Designing a nanobody against a Bacilli nuclease domain protein

The target was a protein from Bacilli containing a Phage-Barnase-EndoU-ColicinE5/D-RelE like nuclease 3 domain. The site was a patch of its surface formed by strands and helices.

Target sequence: MELVIKIIGSISEDIKRKLGIKTDINNIIMSDGFIKHLEKRNHQNMYKYLDNVSDIIKNPDYIGVNPREKSASLEYVKLYEDNVLLGIKIDIKKDYFYIAIMHEISNLKLSQRIKNKRLIKFDKK

Starting nanobody: QLQLVESGGGLVQAGGSMRLSCAASRNIIFYSMGWHRQAPGKQRELVAKIIARLPTYADSVKGRFTISRDNTKNTVYLQMNSLKVEDTAVYYCAARDFPTGETYWGQGTQVTVSS

Predicted structure:
């Protein structure tokens, strides 16, 4: 079964280096499956941030890896009115990264992940 | 690249209803879709927008207008009820591409509400 997909950005080499990610894969895609999953009524307040996904990918405030995954499972966080987290996973077989989840992260949980270095501040310079 | 064609406009009496359609030339699943309007001598204003399945509305039309989309037909609709003379305008369909932020516009359809 084929997904409808669209390339929405790429992972920079700077981020790959900072997170210890070793792969030639660059492209990040969004699938129709992800849109449909989001539409199944979790977190309706996140729908408005679909217009901002490209900005989150280009200019995240925090980045990290999910320590519970054996493969590259990335977290990008952007601070808007709500704190938005994108969960990004790799599909080596299909040769891309993809957005797996989008949800709000509380200020408390964000602080904890920064303190334990699961998330680090991303600053291009 | 994305072409948008509006239809359904025309003349209607105040208190009446009208449905606008916007046909897209490509799959719209990755687009925010919207309707804007421009009355003579006024700036173009957002009327309604739909991101995925979440609609939002300008205060002036809330409760009277309903935006919907059918991704299988690449079509967006605006159901307009309880029309007022001040709703008279050219209505434009708009599509904003999530990845690039590029916005595409239709050529517009006239809606005229007579008292």
């Amino acid at each position: 079964m084929e997904l409808v997909i669209k390339i929405i950005g790429s992972i920079s080499e700077d981020i790959k280096r900072k997170l210890g990610i070793k792969t030639d894969i660059n492209n990040i895609i969004m699938s129709d499956g992800f849109i449909k999953h989001l539409e199944k009524r979790n977190h309706q307040n996140m729908y408005k941030y679909l217009d901002n996904v490209s900005d989150i990918i280009k200019n995240p405030d925090y980045i990290g890896v999910n320590p519970r995954e054996k493969s590259a499972s990335l977290e990008y966080v952007k601070l808007y009115e709500d704190n938005v987290l994108l969960g990004i996973k790799i599909d080596i077989k299909k040769d891309y990264f993809y957005i797996a989840i989008m949800h709000e992260i509380s200020n408390l949980k964000l602080s904890q992940r920064i303190k334990n270095k699961r998330l680090i501040k991303f600053d291009k310079k | 690249q994305l072409q948008l064609v509006e239809s359904g406009g025309g003349l209607v009496q105040a208190g009446g209803s009208m449905r606008l359609s916007c046909a897209a030339s490509r799959n719209i699943i990755f687009y925010s879709m919207g309707w804007h309007r421009q009355a003579p001598g006024k700036q173009r204003e957002l009327v309604a927008k739909i991101i995925a399945r979440l609609p939002t509305y300008a205060d002036s039309v809330k409760g009277r207008f309903t935006i919907s989309r059918d991704n299988t037909k690449n079509t967006v609709y605006l159901q307009m009820n309880s029309l007022k003379v001040e709703d008279t305008a050219v209505y434009y369909c708009a599509a904003r591409d999530f990845p690039t932020g590029e916005t595409y516009w239709g050529q517009g359809t006239q809606v005229t509400v007579s008292s």

Numbering ran sequentially along each chain, without an antibody scheme. The target's strands supplied V4 to I8, M30 and S31, and its helices supplied residues including D32, I35, Y47, K48, L50, D51 and S54. All structures and binding changes came from a computational model, and none was measured. A script made each mutant from the current lead, the best design up to that point.

1. With R53E and F98W installed, the nanobody was predicted to be a far superior binder. In CDR3, F98 had rested on target L50 alone, whereas tryptophan covered target M30, I35, L50 and D51 and hydrogen-bonded to D51. In CDR2, position 53 left target E39 and only grazed Y47. The larger ring plausibly filled a hydrophobic patch, though the credit could not be divided. Both mutations entered the current lead.

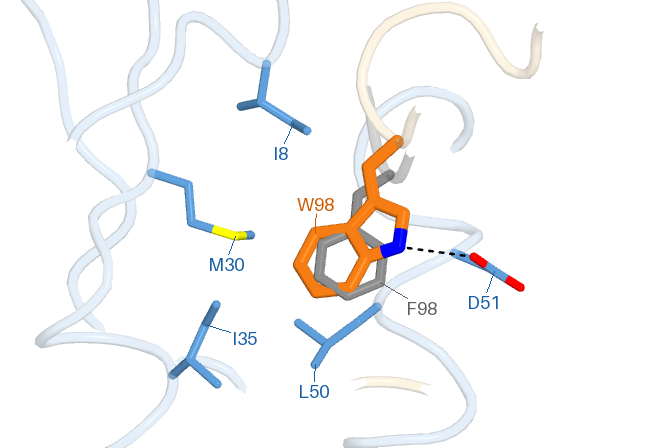
F98W is shown with the old side chain in gray, the new one in orange, and target I8, M30, I35, L50 and D51 in blue. In every panel, a dashed line is a polar contact in that particular model; the description keeps to bonds found in a majority of the models.

2. Predicted binding after I29Y and D97P was far weaker. In CDR1, I29 had lain against target V4 and D32, while D97 in CDR3 skimmed target K6. The model could not place this mutant reliably, so crowding by tyrosine or loop distortion by proline remained guesses.

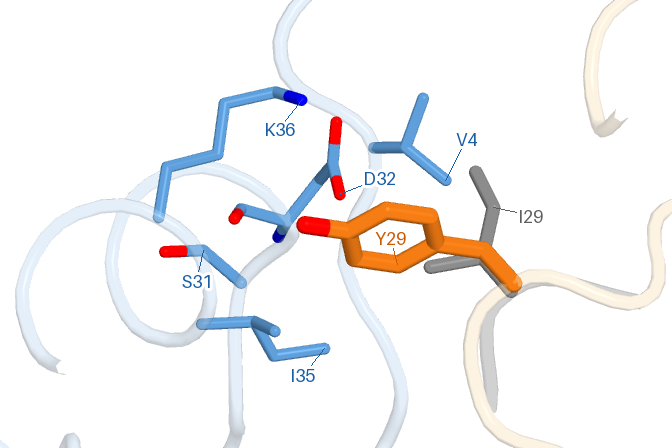
I29Y is laid onto the earlier pose, near target V4, D32 and I35.

3. With Y31E and S32R in place, modelled binding was far weaker than for the current lead. In CDR1, Y31 had brushed target K6, and S32 had hydrogen-bonded to target D51. No dependable complex emerged. Arginine might seem a natural partner for aspartate, but perhaps there was room only for something small.

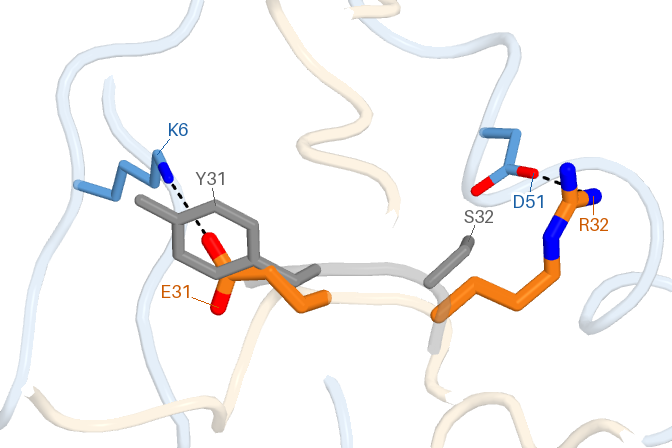
S32R and Y31E are shown with target K6 and D51.

4. I51T and W98F made a far inferior binder in the prediction, with no settled orientation. Binder I51, in CDR2, had leaned on target L50, which binder W98 also covered. Both replacements removed hydrophobic surface, and phenylalanine lacked the ring NH that could bond to target D51. Either change could have been responsible.

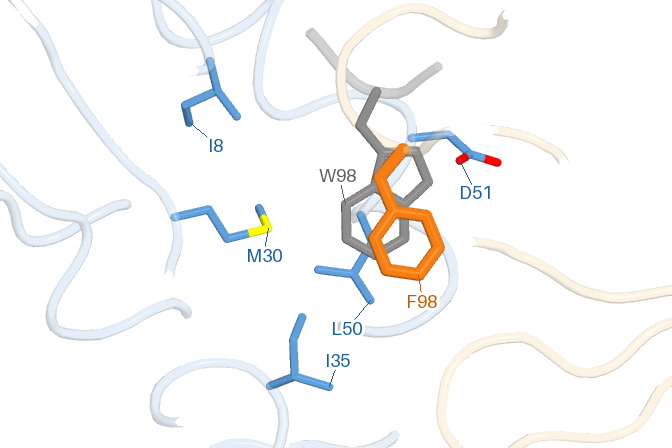
W98F is shown with target M30, I35, L50 and D51.

5. Computed binding after P99A and G101Q was stronger. Within CDR3, alanine gave up proline's packing on target K6 but kept the contact with I8 and the backbone hydrogen bond to S54. Glutamine reached the backbone of target D51, where glycine had made no lasting contact, while binder R96 lost its bond to that backbone. Binder W98 gained a backbone bond to target S54, suggesting that the loop had resettled. Both mutations were carried forward.

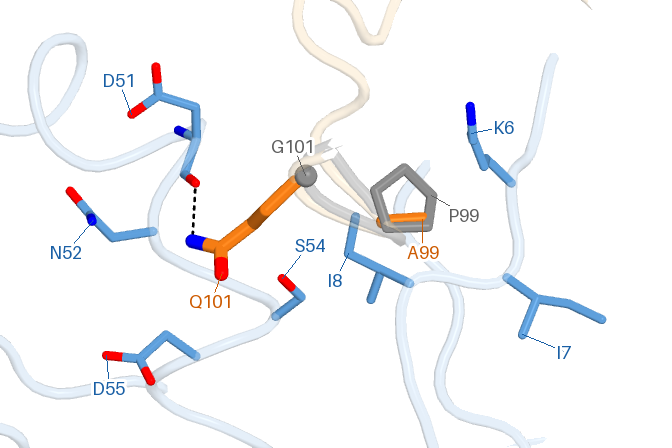
P99A and G101Q are shown with target K6, I8, D51 and S54.

6. With F30D and D97T in place, expected binding fell far below that of the current lead, and the pose became uncertain. In CDR1, F30 had nestled among target V4, I5, K6, M30, S31, D32 and I35, and binder D97 had formed a salt bridge with K6. The pair put a charge at a largely hydrophobic contact and removed one that had a partner, both probably costly.

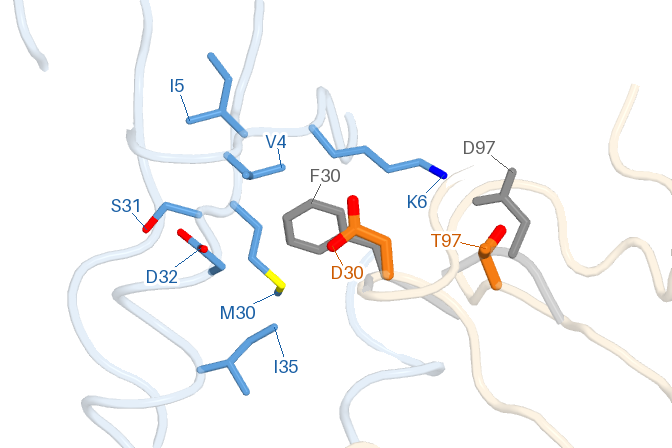
F30D and D97T are laid onto the earlier pose, near target V4, K6, M30 and I35.

7. With D97L alone installed, the nanobody was modelled as a far inferior binder. The salt bridge to target K6 gave way to a glancing contact. Binder F30 also lost target D32, and binder A99 lost its backbone bond to target S54. Leucine resembles aspartate in shape, so the missing charge was the likely cause.

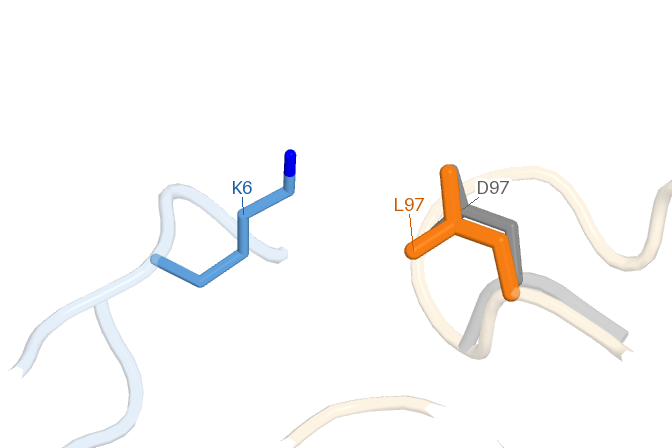
D97L is shown with target K6.

8. Binding after R96N and W98H was predicted to be far weaker. In CDR3, asparagine hydrogen-bonded to target D51, which arginine had scarcely reached. Histidine bonded to D51 too, but of tryptophan's packing partners it kept only target L50. The new polar contacts apparently could not repay the lost hydrophobic cover.

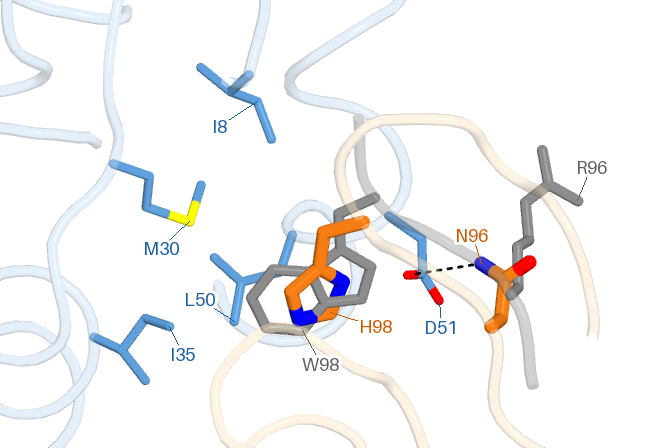
W98H and R96N are shown with target M30, I35, L50 and D51.

9. With F30M and R96E in place, computed binding was weaker than for the current lead. Methionine retained the phenylalanine's contacts except target D32, while glutamate brought a negative charge close to target D51. Repulsion was a reasonable suspect, although the lost ring could also have mattered. A salt bridge gained between binder K49 and target D51 did not rescue the mutant.

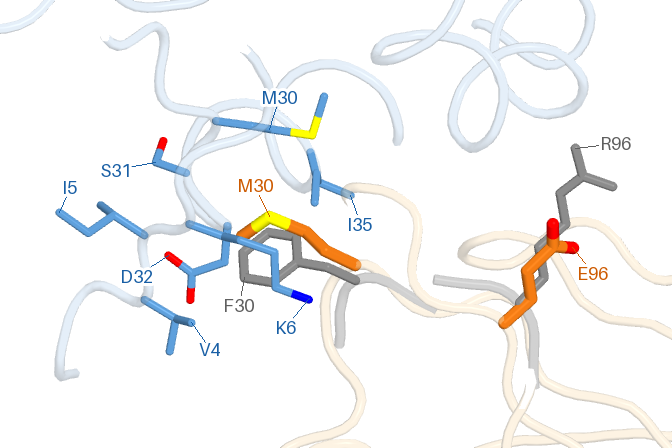
F30M and R96E are shown with target V4, K6, M30, D32 and I35.

10. L54F gave a roughly equivalent binder in the model. This CDR2 leucine had touched target Y47 and K48, and phenylalanine touched only Y47. The ring seemed to offer no advantage, and the current lead kept leucine.

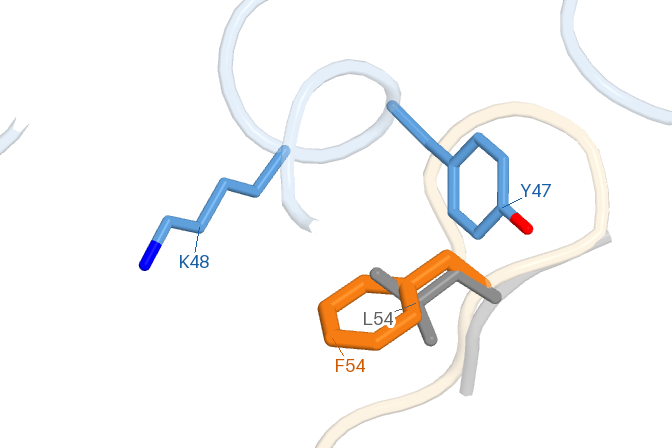
L54F is shown with target Y47 and K48.

11. Predicted binding after I51Y and W98V was far weaker. Binder I51 had sat against target K48 and L50, with binder W98 spanning the patch from target L50 to M30. The mutant had no trustworthy pose, but valine was probably too short for that span, and tyrosine may have been too bulky.

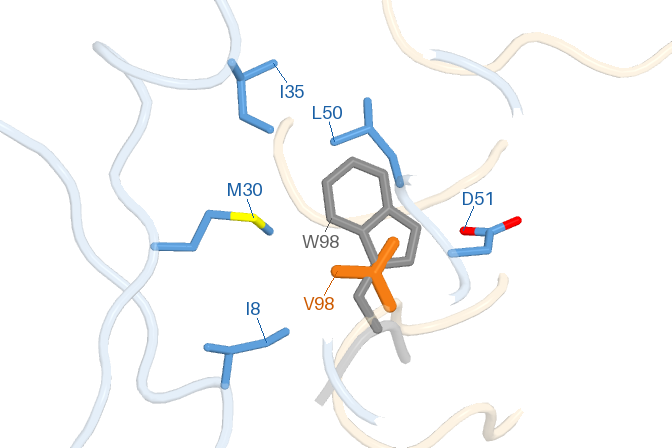
W98V is shown with target M30, I35, L50 and D51.

12. With F30D and W98H in place, modelled binding was far weaker than for the current lead. Both original rings had pressed on target M30 and I35. Smaller, more polar residues presumably undid that shared hydrophobic core, and the model found no convincing way to dock the mutant.

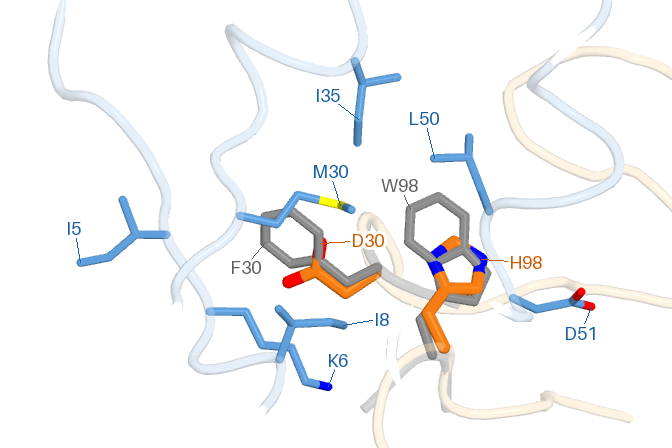
W98H and F30D are laid onto the earlier pose, near target I5, M30, I35 and L50.

13. With I51N and W98M installed, the nanobody was expected to be a far inferior binder. Asparagine traded packing on target K48 and L50 for faint contacts with Y47, K48 and D51. Methionine held target M30, L50 and the backbone bond to S54, but lost I35 and D51. Thinner packing at either position could have explained the drop.

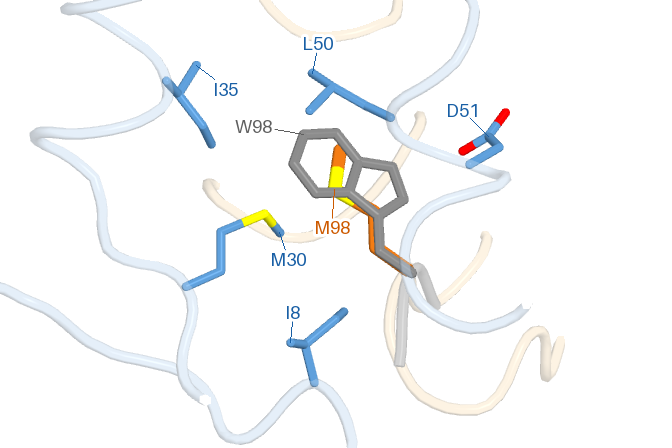
W98M is shown with target M30, I35, L50 and D51.

14. Computed binding after A52I and W98Y was far weaker. In CDR2, alanine had met only target Y47, and isoleucine added I35, L38, E39 and L50. Tyrosine, however, kept only target L50, and binder S32 lost its bond to target D51. Extra contacts from CDR2 apparently failed to replace these, or themselves disturbed the fit.

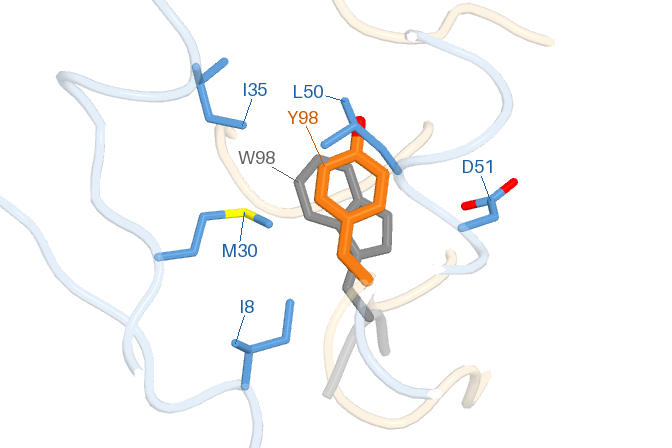
W98Y is shown with target M30, I35, L50 and D51.

15. With E53K and Q101G in place, predicted binding was about the same as for the current lead. Lysine formed a salt bridge with target E39 and lay against Y47, which glutamate had only grazed. Glycine lost the bond to the backbone of target D51, but binder R96 took it up. The mutations may have offset each other or each mattered little, and neither was kept.

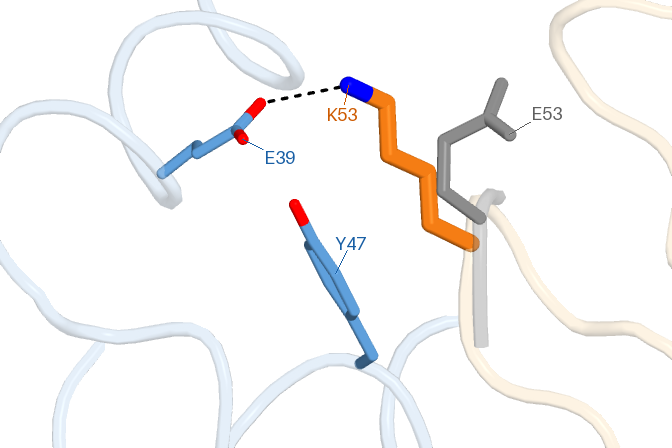
E53K is shown with target E39 and Y47.

16. F30Y and Y31R produced an inferior binder in the prediction. Tyrosine preserved most of the phenylalanine's packing and added hydrogen bonds to the backbone of target V4, M30 and D32. Arginine replaced a light touch on target K6 with a nearby like charge. Either that repulsion or the cost of burying a hydroxyl might have outweighed the new bonds.

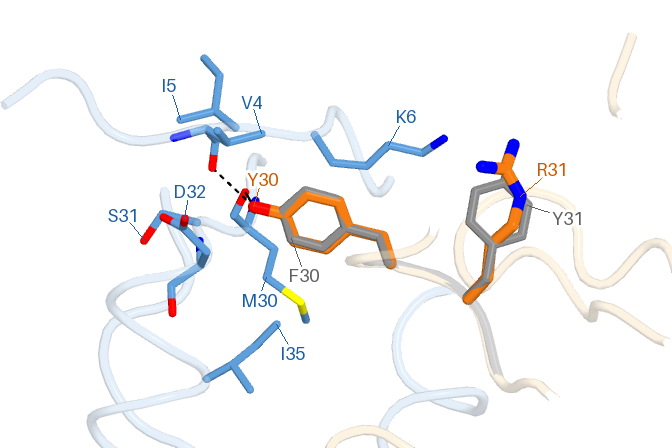
F30Y and Y31R are shown with target V4, K6, M30 and D32.

17. Modelled binding after R96F was stronger. Phenylalanine settled against target D51, which arginine had hardly contacted. That aspartate also gained a salt bridge from binder K49 and a hydrogen bond, in place of packing, from binder W98, although binder A99 lost its bond to target S54. The ring may have helped arrange the aspartate's other partners. R96F joined the current lead.

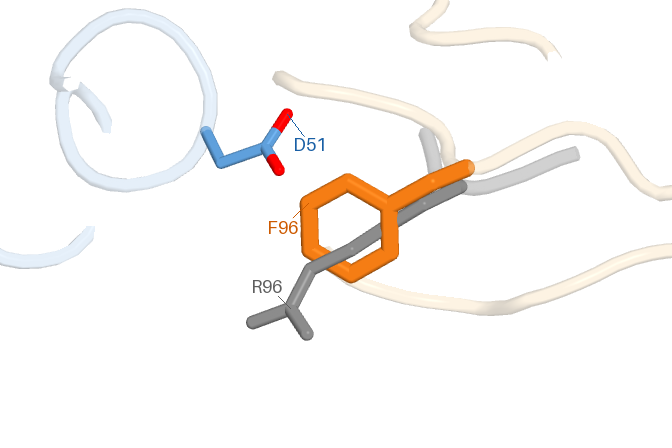
R96F is shown with target D51.

18. With S32D in place, predicted binding was far weaker than for the current lead. The serine had hydrogen-bonded to target D51, and the mutant could not be positioned with any certainty. Two carboxylates that close would probably have repelled each other, and the serine stayed.

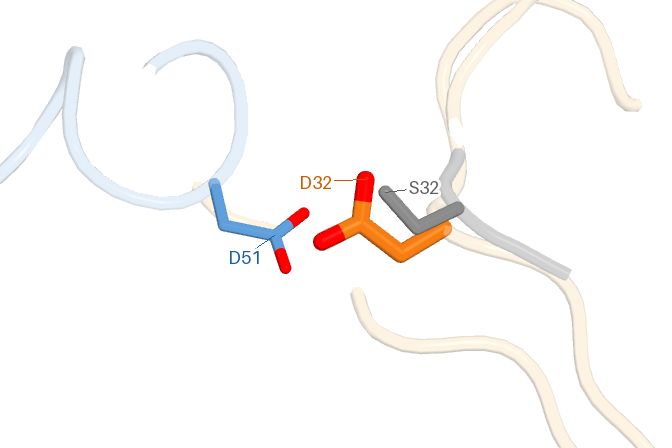
S32D is laid onto the earlier pose, near target D51.

The best design overall was mutant 17, carrying R53E, R96F, F98W, P99A and G101Q. It had a confidently modelled interface and was predicted to bind far better than the starting nanobody.

Final sequence: QLQLVESGGGLVQAGGSMRLSCAASRNIIFYSMGWHRQAPGKQRELVAKIIAELPTYADSVKGRFTISRDNTKNTVYLQMNSLKVEDTAVYYCAAFDWATQETYWGQGTQVTVSS

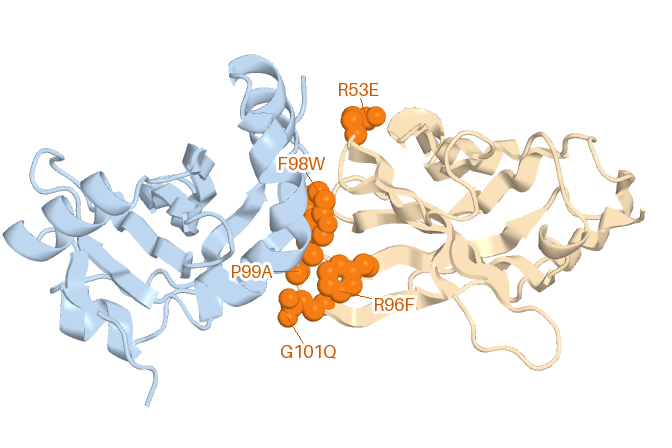
The final complex is shown with the target in pale blue, the binder in pale orange, and side chains that differ from the start as orange spheres.

So what did this target want? The predictions favored two aromatic anchors on the binder: F30 against target V4 to K6, M30 and I35, and W98 across target M30, I35 and L50. Every mutant that replaced either fared worse, though each carried a second mutation. The same caveat applied to the hydrophobic I51 in CDR2.

Single mutations gave firmer guidance, favoring an acidic residue at binder position 97 for target K6, and serine at 32 and phenylalanine at 96 beside target D51. Binder K49, W98 and Q101 completed the bonds around that aspartate, while positions 53, 54 and 101 appeared more forgiving. The predictions discouraged shrinking the anchors or making them polar, and placing a negative charge beside target D51 or, less certainly, a positive one beside target K6.